Q: The target is a KilA-N domain-containing protein from Enterobacterales, and the binder is an antibody Fv. Where do they meet?

Target sequence: MSTALIILNGVKISTDKQGRYRLNDLHKASGGEAKHQPSLWSTNQQTQALVDLLKKETLGNPIVSIEGRKGGTYACKELVYAYAMWISPEFHLHVIRTFDAVIMSEYKAKQD

Starting Fv: VH: EVKLVESGGGLVQPGGSLRLSCATSGFDIEDYYMAWVRQPPGKALEWLAFIRNKEYDETTDYSASVKGRFTISRDNSQSILYLQMNTLRAEDSATYYCARNFSDEIYMRYWGQGTLVTVSA VL: QVLMTQTPLSLPVSLGDQASISCRSSQSLLQSNGNVILEWYLQKPGQSPKLLIYKVSNLYSGVPDRFSGSGSGTDFTLKISRVEAEDLGVYYCFQYTATSRTFGGGTKLEIK

Modelled complex:
């Protein structure tokens, strides 16, 4: 039985209806340092360039800001990996490996 | 609809204290960063302080001009933001605004109408 | 403490003119992690400020596309391609770094 949840360092990573991941949960999982807030990362010019490329490839917006309870920045998987690398190479690898493990678990469950 | 209403301004003596209130409606205050900004009559805006949302433990930051004299706080159950101002000086005379940010954003999206504080003998 | 200097202090215009407002910081706003946080606010007479531009160049929702923001390092510019009566008021730039949050001194856009 595969789990539908992604948990990083004890923090559940929320998703929206379009399957985008809440970067604020990744921020907490990384240690919650103020310099790593997702809104700061989104001001980065390399981040904006990557967002523009992703918009050309998809029908939906790859990154959105949502207000209210569980508000924050929600981003597609590619941007999750970019955000994690911006935090540190160690966190980047941890995020990739965690996501890969969930994907492989769901893939095997589907073949069974 | 998001609404912010400041109150508690008035005339106060130098060295005195005053507490400003910002009554909020249309959102759960604990989910947002909130700030105080002031503007002396005819002068520029000055950022004073902000308080983070509950998710980030409501930690606070202050400008150097007010640190140690002013305290930002809030009552989430009553949806009120506060600014406690102590050791007031003439240069603290201004219109005081409260503002709401996004939950993890720093830009000030919604502002109140302001409340006037006058510090004079 | 980062100081923000706006020029000019007053900008008299005729309606339909192009307007350009400069904001200069006392130190580079480009942080070591690639972030730049610079915002523009408009305060109309008797009103509270309103956000126009965030992240140097991104128009806030509902802001007309005759507004544009640009800049890097220490020099930032707000441009209005064709000034309308509703654009009159005082413009403030605002910066946020890890240790400093400061407004510029303001530029009053007014009729000649």

A: The site includes a strand and loop running from Ser65 to Arg69, a largely helical surface from Ser39 to Thr43, and a patch around Arg22, His27 and Lys28. Every structure and binding verdict here comes from computation rather than experiment. H: and L: mark the antibody's heavy and light chains, target residues have no prefix, and numbering is sequential along each chain.

Q: With the starting Fv as the baseline, what does H:Asp31Val do?

A: H:Asp31, in CDR-H1, rests against Gly68 and Arg69, forming a salt bridge with the arginine and a hydrogen bond to its backbone. The candidate is predicted to bind far worse. It cannot be placed reliably on the target, plausibly because valine supplies neither the charge nor the hydrogen-bonding group.

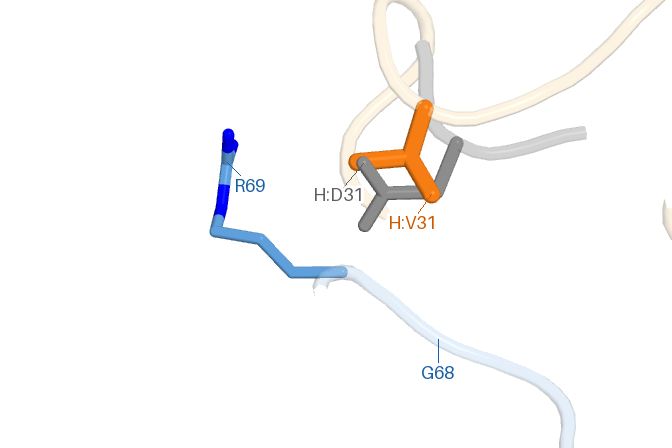
H:Asp31Val beside Gly68 and Arg69, with the old side chain gray, the new one orange and target residues blue. Each close-up shows one of several predicted models, with close polar atoms joined by dashes; the discussion ignores those that don't recur across predictions.

Q: What about H:Asn101Met?

A: This CDR-H3 asparagine makes no consistent contact with the target. Computed binding goes down sharply, and no dependable binding arrangement emerges. The contacts do not explain the loss.

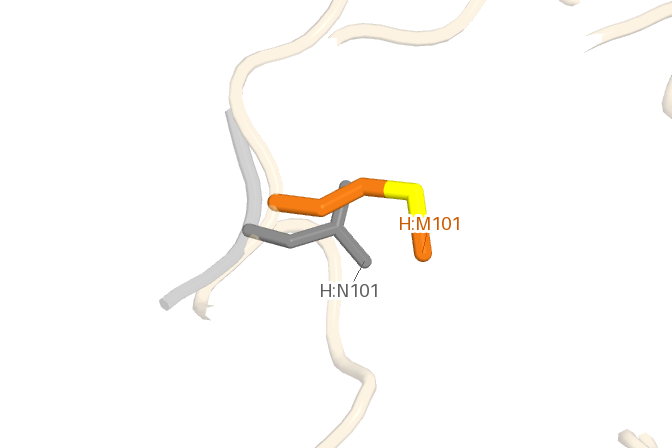
H:Asn101Met, with no target residue near enough to draw.

Q: And H:Tyr32His?

A: The CDR-H1 tyrosine lies against Glu67 and Gly68 and hydrogen-bonds to the Gly68 backbone. The substitution is expected to hurt greatly, leaving the complex uncertain. Histidine's smaller, more polar ring may cover this loop poorly.

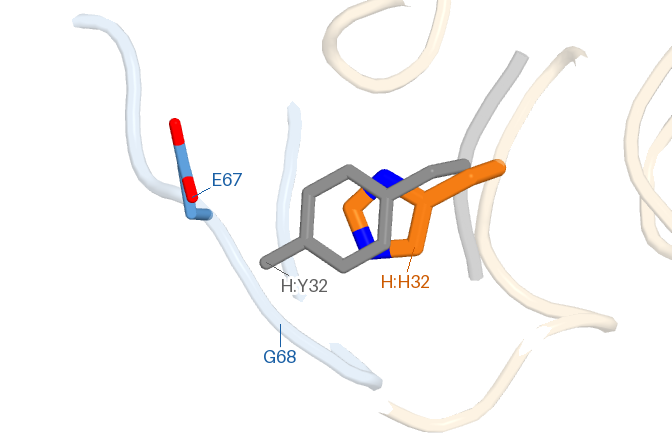
H:Tyr32His next to Glu67 and Gly68.

Q: How does H:Tyr56Gln with H:Arg100Leu fare?

A: H:Tyr56, in CDR-H2, touches and hydrogen-bonds to His27, while H:Arg100, in CDR-H3, forms a salt bridge with Glu67. This candidate is predicted to bind much worse, with no trustworthy placement. Losing the ring, the positive charge or both could be responsible.

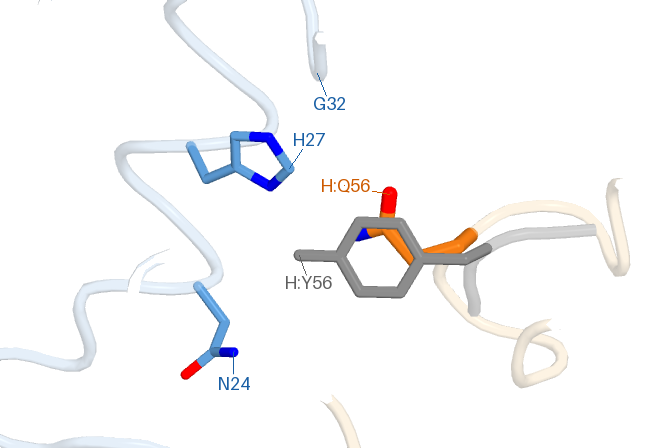
H:Tyr56Gln with Asn24, His27 and Gly32.

Q: What happens with H:Arg109Lys and L:Gly34Glu?

A: H:Arg109, in CDR-H3, also pairs with Glu67, and L:Gly34, in CDR-L1, only grazes Asn44 and Gln45. Computed binding goes up, and both substitutions enter the baseline.

The lysine keeps the salt bridge and also packs against Glu67, while the glutamate finds no steady partner. Elsewhere, L:Ile37 reaches Ser39, L:Ala98 meets Lys35, and L:Tyr96 replaces H:Tyr33 in hydrogen bonding to Gln37. The L:Asn33 backbone loses its hydrogen bonds to Asn44 and Trp86. The gain may reflect this wider resettling, and neither substitution can be credited alone.

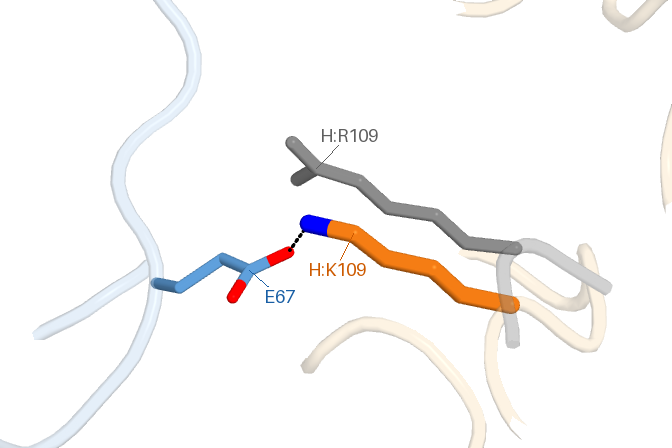
H:Arg109Lys beside Glu67.

Q: What does H:Ser103Ile do?

A: This CDR-H3 serine just brushes Gly71 and Gly72. The candidate is predicted to bind better and becomes the baseline.

Isoleucine packs against Ser65, Glu67 and Gly72, suggesting that its branched hydrocarbon fills space that serine leaves open. Even polar residues offer carbon surfaces for such packing. H:Ile106 also gains contact with Ser39, and L:Ile37 with Thr43. In exchange, H:Tyr32 stops packing against Gly68, H:Phe102 leaves Ile66, and L:Tyr96 loses its bond to Gln37.

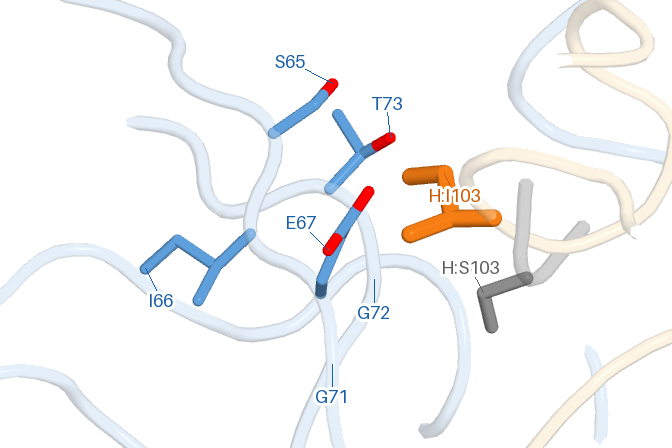
H:Ser103Ile among target residues including Ser65, Glu67 and Gly72.

Q: How about H:Glu55Trp with H:Arg100Lys?

A: H:Glu55, in CDR-H2, forms a salt bridge with Arg22 and touches Lys28, though it sits near the like-charged Asp25. H:Arg100 pairs with Glu67. Together the substitutions are expected to hurt, so the baseline stays.

Tryptophan spreads over Val11, Arg22, Asp25 and Lys28, with a backbone hydrogen bond to Lys28, and the new lysine retains the Glu67 bridge. However, the Arg22 bridge is gone, as is some packing at Ser39 and Thr43. These losses may outweigh the added surface, though either substitution could be at fault.

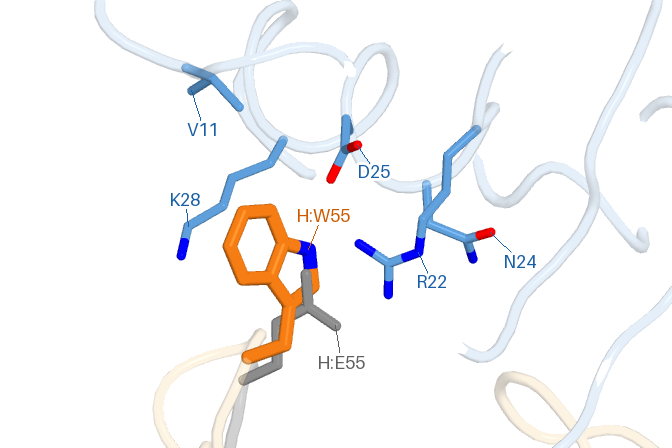
H:Glu55Trp with Val11, Arg22, Asn24, Asp25 and Lys28.

Q: And H:Tyr32Phe with L:Asn35Lys?

A: In this baseline, H:Tyr32 touches Glu67 and bonds to the Gly68 backbone, while L:Asn35, in CDR-L1, rests on Leu40. Computed binding is about unchanged, and neither substitution is kept.

Phenylalanine lies against Glu67 and Gly68 without the hydrogen bond, hinting that the ring matters more than the hydroxyl. The new lysine has no lasting contact. H:Tyr56 gains a hydrogen bond to Asn24, while the light chain loses contacts with Ser42 and Thr43, so opposing effects may cancel.

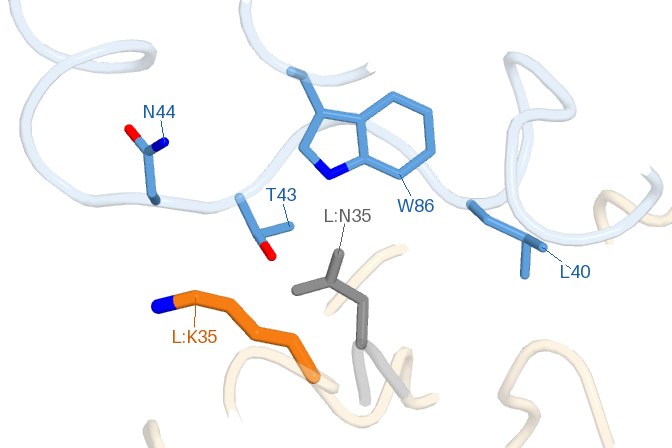
L:Asn35Lys near Leu40, Thr43, Asn44 and Trp86.

Q: What comes of H:Tyr56Arg with H:Ile103Leu?

A: The tyrosine packs against and bonds to His27, and the isoleucine contacts Ser65, Glu67 and Gly72. The pair is predicted to bind worse and is set aside.

Arginine keeps the His27 hydrogen bond but not the packing, and leucine reaches only Gly72. Some packing at Lys28, Ser39 and Thr43 also goes, despite new light-chain contacts with Ala34 and Asn44. Side-chain shape probably matters at one or both positions.

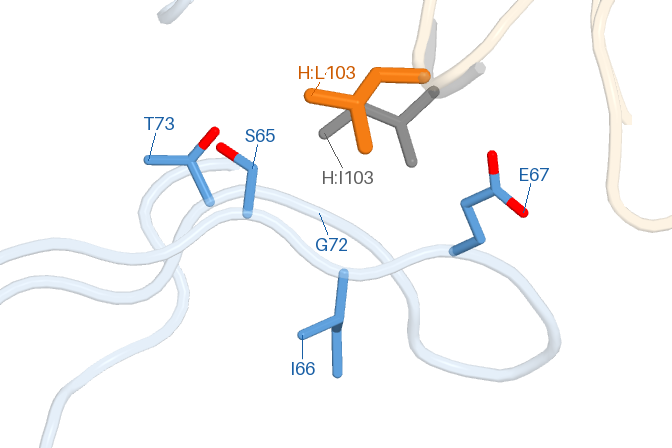
H:Ile103Leu beside target residues including Ser65, Glu67 and Gly72.

Q: What if H:Tyr32His is combined with H:Lys109Arg?

A: The tyrosine contacts Glu67 and the Gly68 backbone, and the lysine forms a salt bridge with Glu67. Computed binding goes down, leaving the baseline in place.

Arginine preserves the bridge, but histidine only skims Glu67 and Gly68. Light-chain packing on Thr43 disappears, although hydrogen bonds form elsewhere to Ser39 and Asn44. Poor coverage by histidine would fit its earlier result, but the return to arginine may contribute.

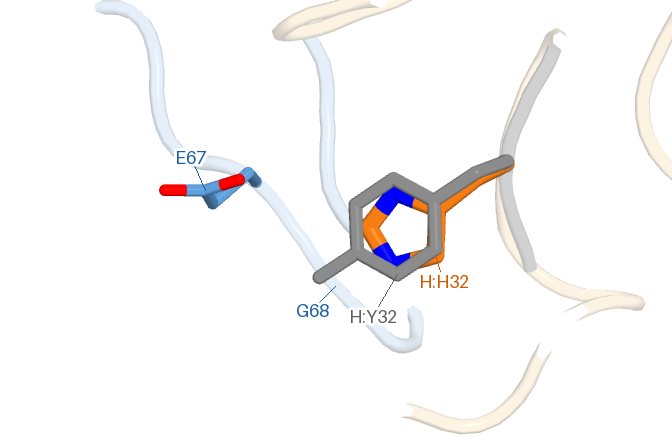
H:Tyr32His alongside Glu67 and Gly68.

Q: What does L:Val56Ala do?

A: This CDR-L2 valine has no regular partner on the target. The candidate is predicted to bind about as well and is not adopted. Alanine makes no steady contact either, which probably explains the indifference, although H:Glu105 gains a hydrogen bond to Ser39.

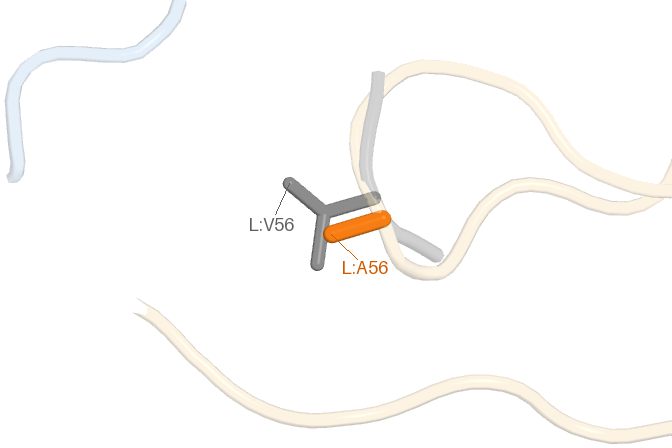
L:Val56Ala, with no target residue within drawing range.

Q: And L:Val36Ile?

A: The valine, in CDR-L1, makes only glancing contact with Thr43. The substitution is expected neither to help nor to hurt, so valine stays. H:Tyr56 picks up a hydrogen bond to Asn24, but the isoleucine does not engage the target, so its extra carbon seems to add little.

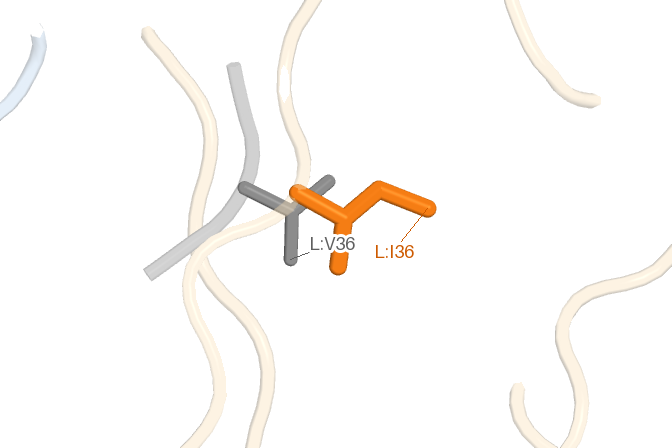
L:Val36Ile, with no target residue close enough to show.

Q: How does H:Arg100Asn with L:Ile37Phe fare?

A: H:Arg100 pairs with Glu67, and L:Ile37, in CDR-L1, nestles against Ser39, Leu40 and Thr43. Computed binding goes down steeply, and the baseline holds. No reliable complex is available to inspect. Asparagine removes the charge and phenylalanine may crowd the helix, but their effects cannot be separated.

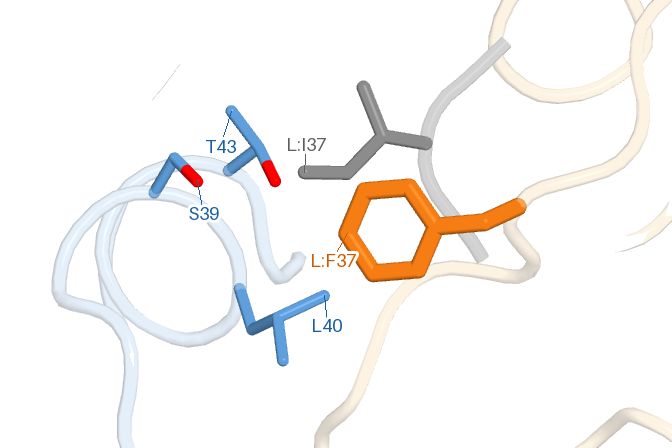
L:Ile37Phe with Ser39, Leu40 and Thr43.

Q: What does H:Asn101Met do on the present baseline?

A: The asparagine still has no consistent target contact. Predicted binding stays about level, and the substitution is not carried forward.

Methionine also lacks a steady partner, while H:Asp31, H:Tyr32 and H:Lys109 regain contacts with Arg69, Gly68 and Glu67, respectively. The same substitution is expected to hurt the starting Fv badly, so its effect depends on the surrounding sequence. Perhaps the revised interface better tolerates a change within CDR-H3.

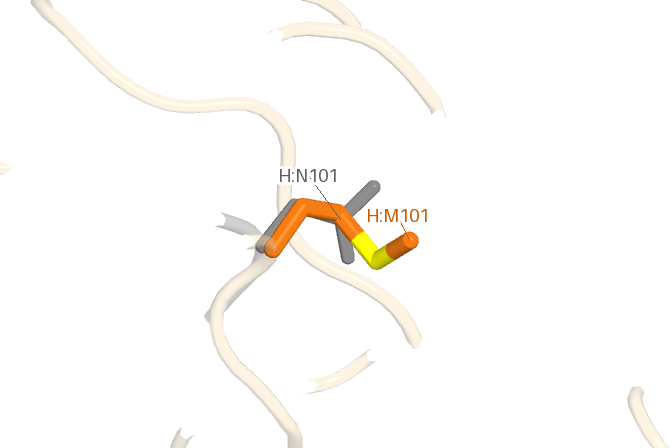
H:Asn101Met, with no target residue close enough to appear.

Q: Which design comes out best overall?

A: The one carrying H:Ser103Ile, H:Arg109Lys and L:Gly34Glu. It is predicted to bind far better than the starting Fv, and its interface is modelled with confidence.

Final Fv: VH: EVKLVESGGGLVQPGGSLRLSCATSGFDIEDYYMAWVRQPPGKALEWLAFIRNKEYDETTDYSASVKGRFTISRDNSQSILYLQMNTLRAEDSATYYCARNFIDEIYMKYWGQGTLVTVSA VL: QVLMTQTPLSLPVSLGDQASISCRSSQSLLQSNENVILEWYLQKPGQSPKLLIYKVSNLYSGVPDRFSGSGSGTDFTLKISRVEAEDLGVYYCFQYTATSRTFGGGTKLEIK

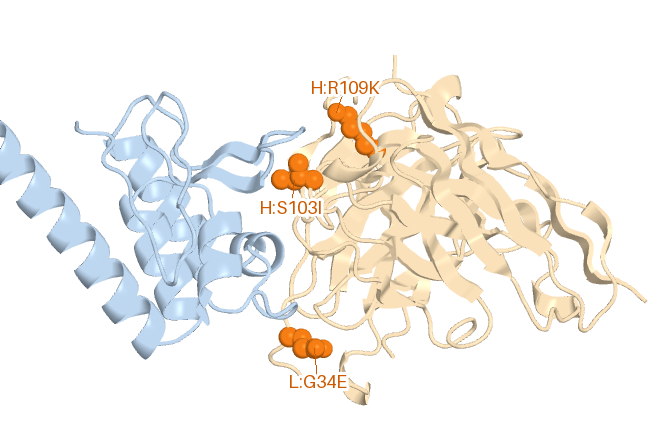
The whole final complex, with the target pale blue, the binder pale orange and side chains that differ from the start as orange spheres.

Q: What does this target want from a binder?

A: The predictions favor matching charges around its loop: acidic H:Asp28, H:Glu30 and H:Asp31 for Arg69, and basic H:Arg100 and H:Lys109 for Glu67. They also favor close packing there, from a six-membered aromatic ring at H:32, from H:Phe102 and from H:Ile103, the only gain traced to a single substitution. On the flanks, the preferred design keeps acidic H:Glu55 at Arg22, aromatic H:Tyr56 at His27 and branched L:Ile37 on the helix, though these are varied only in paired substitutions.

The predictions argue against valine at H:31 and histidine at H:32. Less directly, they discourage a neutral residue at H:100, leucine at H:103 and bulky rings at H:55 or L:37. They also counsel care at H:101, where a side chain with no steady target contact can still matter.